Interviewer: The target is a DUF982 domain-containing protein from Mesorhizobium: MKTDVSFDRPVSVALGPSKNVLVNVASANQAAEVLFTKWPNRRGPRHLEARKMVMAALEDLSQSAAARKAFVEAAEEADILVDAGDQ

The starting design is a 68-residue minibinder: MSKKEKLRRLLRMLRAIRRRRMPDDPNLQEAIEIAEEELEEDEEDEEDDEELDFAIDLARYIIRQYLN

This is the structural model for those sequences.
Amino acid sequence: MKTDVSFDRPVSVALGPSKNVLVNVASANQAAEVLFTKWPNRRGPRHLEARKMVMAALEDLSQSAAARKAFVEAAEEADILVDAGDQ
Amino acid sequence: MSKKEKLRRLLRMLRAIRRRRMPDDPNLQEAIEIAEEELEEDEEDEEDDEELDFAIDLARYIIRQYLN
């Protein structure tokens, strides 16, 4: 069983070439999967911050709020954010 | 340790996983290909640090999937 850290509120992003696949991201592992394997081709500085924070959260099993915030900022930068849940 | 040395170590681990586990995992194969491409730098090492950083981070993520 993989270790994971849950987000206190999920983040919805729109993926795929037409941004027509809605994905609900509710944990650090799910965020990592999106960042590493499903992200649009162009990565900005917020992507770097997000993958760094998400991987750190998985290693320490802590800081899920910071990882979630960094993921939301990356999704805004990439123009794939649908719903941040608590903004 | 330089980022390229770190990536070389990670690539050895990725190849060992592929050889030992023989998985049908396109993400593992992609991580290997990206790492190989970044390590083929011929003369200039001031190129895009983001691509090297991503190759390292992706390799660590993939290895984690197989060790956890």

Where do they meet?

Designer: Every structure and outcome here comes from computer predictions, not measurements. The binder's third helix covers a hydrophobic target patch of Ala32, Phe36 and Met55, using Phe54, Asp57, Leu58 and Tyr61. Its Glu50, Glu51 and Asp57 form salt bridges to a basic patch, target Arg43 and Arg51.

Interviewer: How does the binder fare with histidine in place of Tyr61 and tyrosine in place of Gln65?

Designer: It probably underperforms the parent sequence, meaning the best design so far. The smaller His61 keeps target Ala32 and Phe36 but loses Met55, which may matter. Gln65 only grazes target Lys2, and Tyr65 finds no lasting partner.

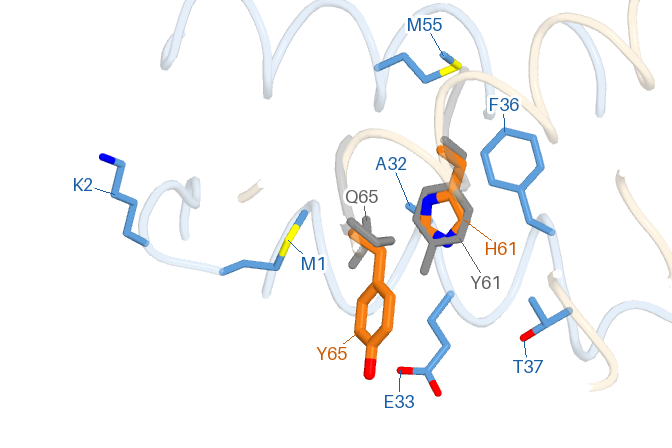
His61 and Tyr65 (orange) replace the old side chains (gray), with target Lys2, Ala32, Phe36 and Met55 in blue. Here and below, any dashes link polar atoms that lie close in one sampled model; the text counts only contacts that most of the models share.

Interviewer: Is binding diminished with histidine in place of Asn27, arginine in place of Tyr61 and valine in place of Gln65?

Designer: Yes, predicted binding falls sharply, with no reliable placement. In the parent, Asn27 on the second helix touches target Thr37. Arginine's charge may suit the hydrophobic patch poorly, but the swaps aren't separated.

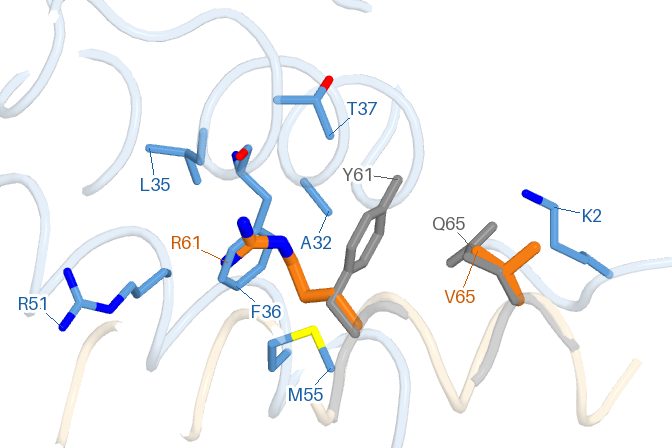
Arg61 and Val65, overlaid on the parent's pose, with target Lys2, Phe36 and Met55.

Interviewer: Do tyrosine in place of Asp57 and tryptophan in place of Leu58 tighten or loosen the complex?

Designer: They greatly loosen the modelled complex, leaving its arrangement uncertain. Both original residues rest against target Phe36, where large rings could cause crowding, and tyrosine cannot replace Asp57's salt bridge to target Arg51.

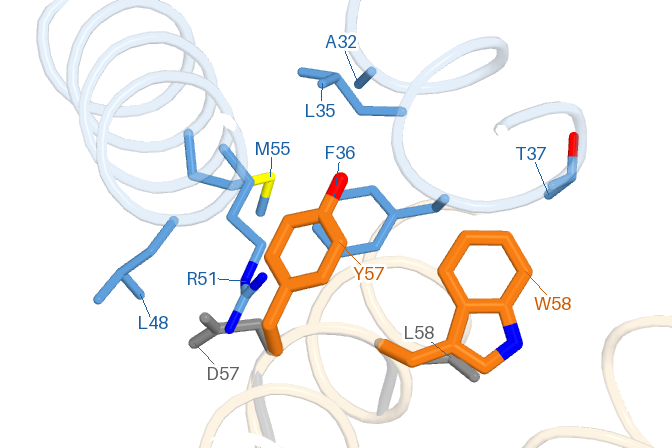
Tyr57 and Trp58, overlaid on the parent's pose, with target Phe36 and Arg51.

Interviewer: How about methionine in place of Asp53 and valine in place of Tyr61?

Designer: That design probably underperforms the parent. Position 53 loses its faint touch on target Arg51, while Val61 keeps tyrosine's partners. The binder shifts, gaining packing on target Leu48 and Met55 but losing both salt bridges to target Arg43, apparently a poor trade.

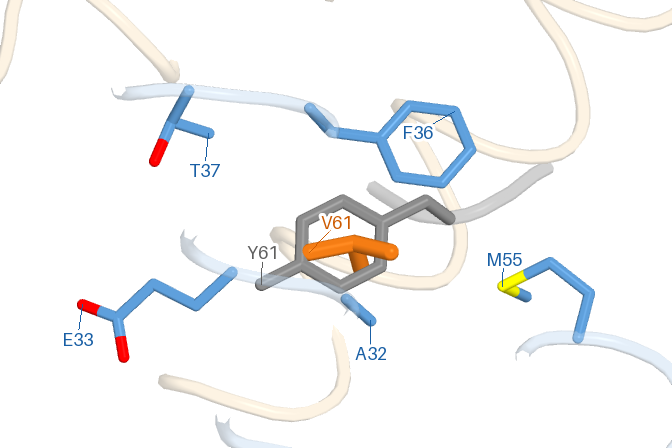
Val61 with target Ala32, Phe36 and Met55.

Interviewer: Is binding diminished with asparagine in place of Phe54 and serine in place of Leu58?

Designer: Yes, severely in the prediction, and no dependable pose emerges. Phe54 normally lies against target Phe36, Arg43, His47 and Arg51, with binder Leu58 also covering Phe36. Small polar side chains probably cannot supply that packing.

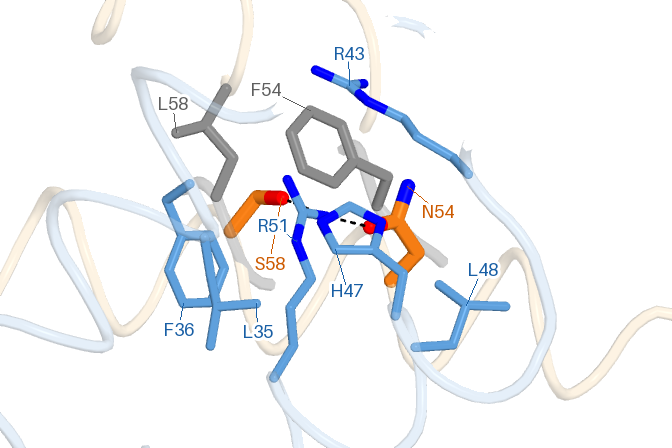
Asn54 and Ser58 with target Phe36, Arg43, His47 and Arg51.

Interviewer: Does the complex tighten or loosen with aspartate in place of Phe54, methionine in place of Asp57 and phenylalanine in place of Asn68?

Designer: It loosens greatly in the model. Asp54 pairs with target Arg51, Met57 extends to target Lys52 and Met55, and position 68 stays marginal. However, the Phe54 ring and the salt bridges from positions 50, 51 and 57 disappear, probably outweighing those gains.

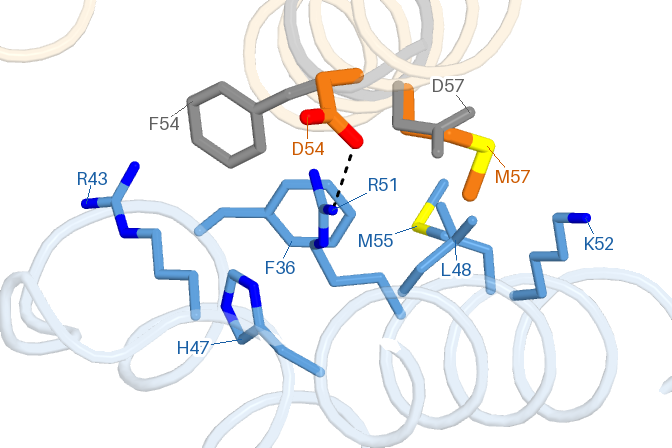
Asp54 and Met57 with target Phe36, Arg51, Lys52 and Met55.

Interviewer: Evaluate glutamate in place of Phe54, with phenylalanine in place of both Asp57 and Arg60.

Designer: It probably falls far below the parent, and its contacts are unclear. Arg60 only brushes target Met55, so losing the Phe54 ring and the Asp57 salt bridge seems the likelier cause.

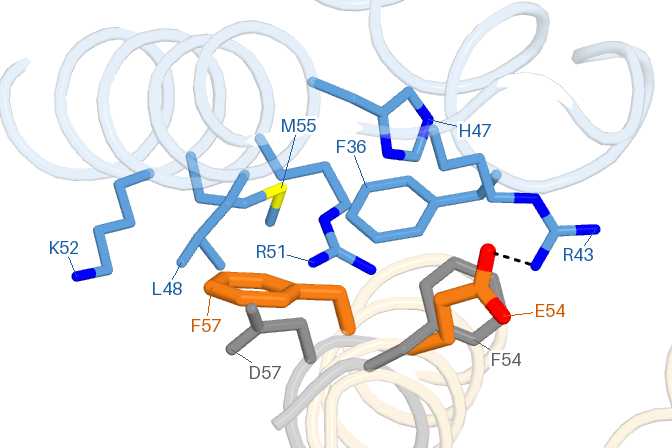
Glu54 and Phe57 with target Phe36, Arg43 and Arg51.

Interviewer: Is binding diminished with proline in place of Glu50, tyrosine in place of Phe54 and tryptophan in place of Tyr61?

Designer: Yes, predicted binding drops. Both rings keep the old packing and add hydrogen bonds, Tyr54 to the target's Phe36 backbone and Trp61 to its Asn29. Proline, though, forfeits the bridges to target Arg43 and Arg51, which may cost more.

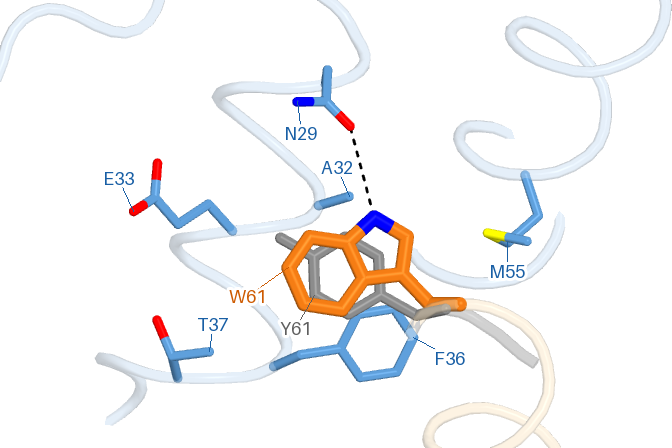
Trp61 with target Asn29, Ala32, Phe36 and Met55.

Interviewer: Is the complex tighter or looser with aspartate in place of Glu51, asparagine in place of Asp53 and leucine in place of Tyr61?

Designer: Much looser, as modelled, although all three keep their partners. Binder Arg64 trades its hydrogen bond to target Thr3 for one to the target's Leu58 backbone, and some packing rearranges. These changes don't readily explain so large a drop.

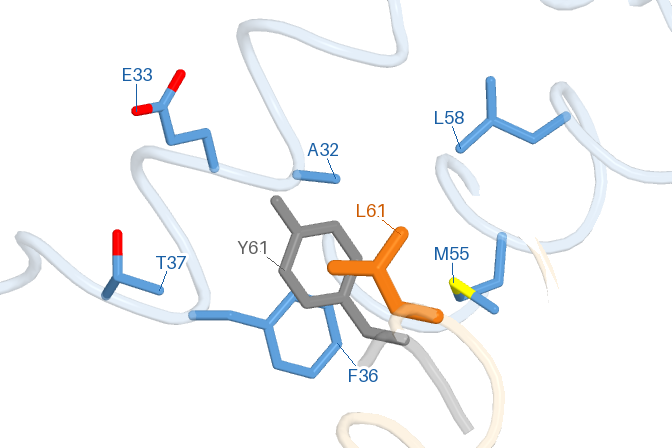
Leu61 with target Ala32, Phe36 and Met55.

Interviewer: How do tyrosine in place of Glu50 and isoleucine in place of Glu51 compare?

Designer: They probably underperform the parent. Tyr50 merely skims target Arg51, and Ile51 has no stable contact. Three salt bridges vanish, suggesting that the target's arginines favor acidic partners here.

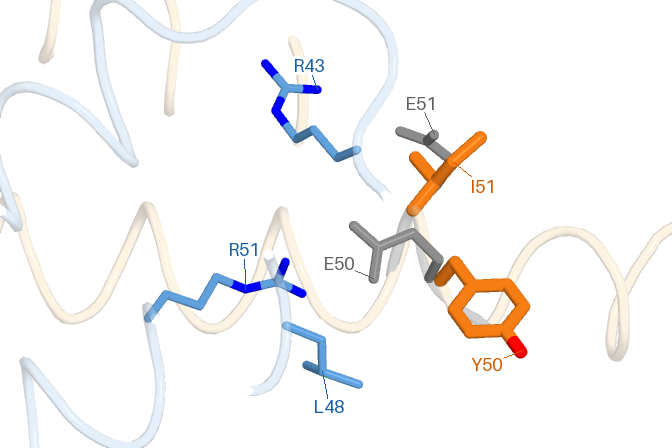
Tyr50 and Ile51 with target Arg43, Leu48 and Arg51.

Interviewer: Is binding diminished with proline in place of Glu43, serine in place of Asp53 and methionine in place of Leu58?

Designer: No, predicted binding is enhanced, and this becomes the parent sequence. Ser53 hydrogen-bonds to target Arg51, which aspartate hardly reaches. Flexible Met58 still covers target Phe36, while binder loop position 43 remains out of contact. The new bond may help, but no swap is isolated.

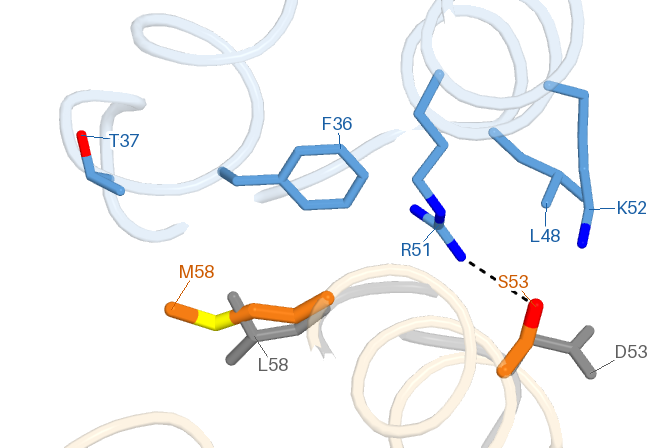
Ser53 and Met58 with target Phe36 and Arg51.

Interviewer: Do aspartate in place of Glu50 and tyrosine in place of Phe54 tighten or loosen the complex?

Designer: They loosen the computed complex. Asp50 retains both salt bridges, and Tyr54 keeps its packing while again bonding to the target's Phe36 backbone. The contacts leave this loss unexplained.

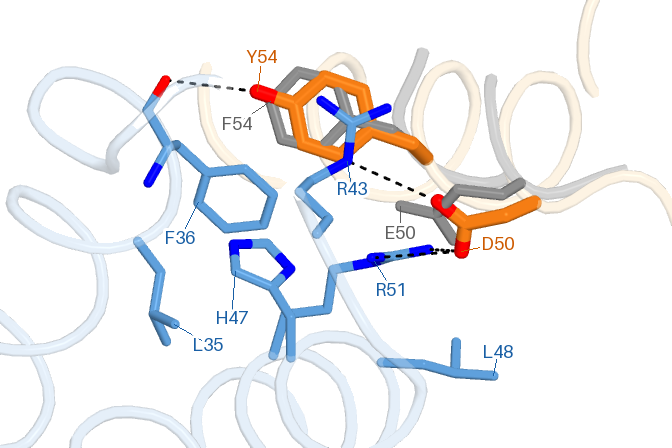
Asp50 and Tyr54 with target Phe36, Arg43, His47 and Arg51.

Interviewer: Evaluate threonine in place of Pro23, alanine in place of Asp48 and tryptophan in place of Tyr61.

Designer: It probably matches the parent, which stays. Neither loop position, 23 or 48, engages the target before or after. Trp61 adds contacts with target Asn29 and Glu33, perhaps offset by binder Asn27 leaving target Thr37.

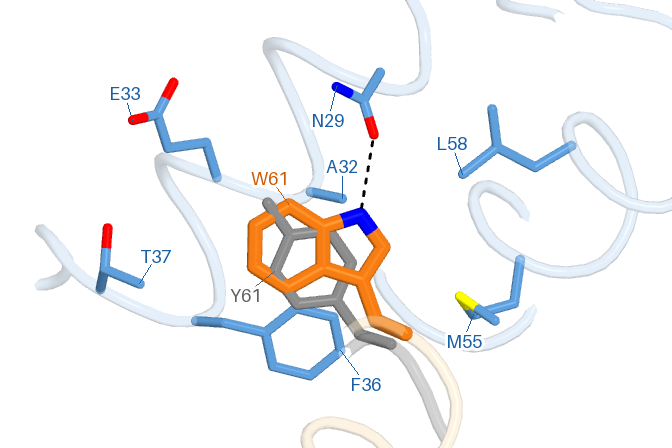
Trp61 with target Asn29, Glu33, Phe36 and Thr37.

Interviewer: Is binding diminished with phenylalanine in place of Met58 and isoleucine in place of Tyr61?

Designer: Yes, it is expected to fall steeply. Phe58 adds target Thr37 and Ile61 keeps tyrosine's partners, but binder Glu50 loses both salt bridges and Ser53 its hydrogen bond. The reshaped packing may pull those polar groups out of alignment.

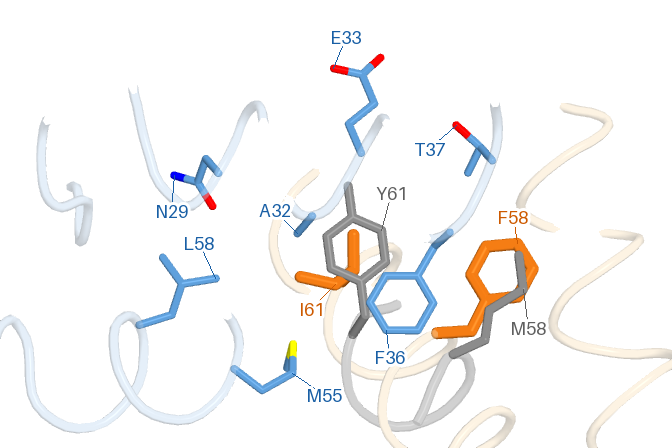
Phe58 and Ile61 with target Ala32, Phe36, Thr37 and Met55.

Interviewer: Do tryptophan in place of Tyr61 and methionine in place of Arg64 tighten or loosen the complex?

Designer: Neither; modelled binding is about the same, and the parent stays. Trp61 again bonds to target Asn29. Met64 gives up arginine's hydrogen bonds to target Thr3 and lies against target Met55, Leu58 and Glu59, so gains and losses may cancel.

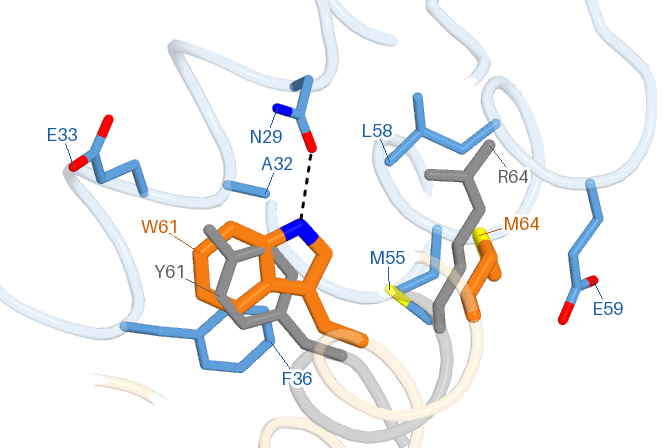
Trp61 and Met64 with target Asn29, Met55, Leu58 and Glu59.

Interviewer: How does the binder fare with alanine in place of Glu37 and valine in place of Glu38?

Designer: It probably outperforms the parent, and both swaps are kept. These second-helix positions have no persistent target contact before or after, so the reason is unclear. Removing two charges might ease repulsion within a very acidic stretch of the binder.

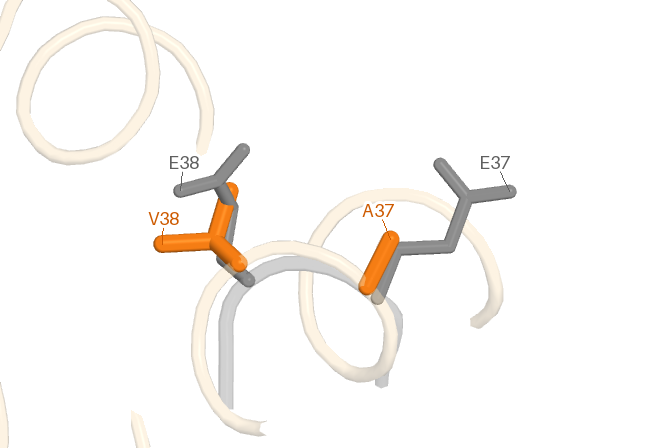
Ala37 and Val38, with no target residue close enough to draw.

Interviewer: Which design is best overall?

Designer: The best predicted binder carries Ala37, Val38, Pro43, Ser53 and Met58: MSKKEKLRRLLRMLRAIRRRRMPDDPNLQEAIEIAEAVLEEDPEDEEDDEELSFAIDMARYIIRQYLN

Its confidently modelled interface keeps the starting contacts and the Ser53 hydrogen bond. Binder Arg60 also pairs with target Glu59, and Gln65 engages target Lys2.

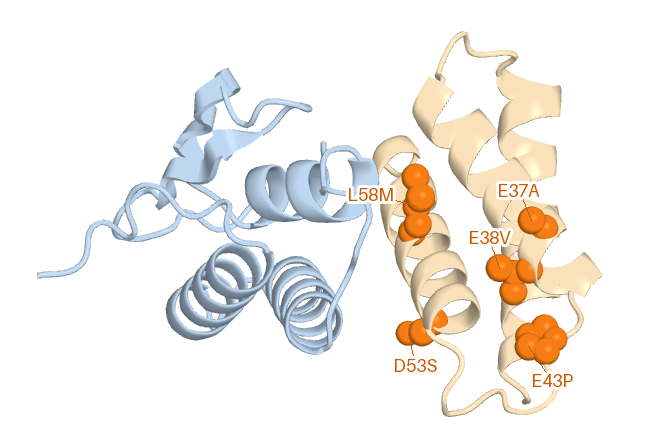
The final complex, target pale blue and binder pale orange, with side chains changed from the start as orange spheres.

Interviewer: What does this target want from a binder?

Designer: The predictions favor a helix that covers target Phe36 with phenylalanine at 54, methionine or leucine at 58, and tyrosine or tryptophan at 61. Facing target Arg43 and Arg51, they favor Glu50, Glu51 and Asp57, with serine at 53 as a possible aid.

They disfavor designs that remove those acids, put polar residues or tyrosine at 54, place rings at 57 or 58, or use smaller or charged residues at 61. Because the swaps come in groups, each preference is an inference. Extra contacts alone don't ensure better predicted binding, especially when the salt bridges to the two arginines are lost.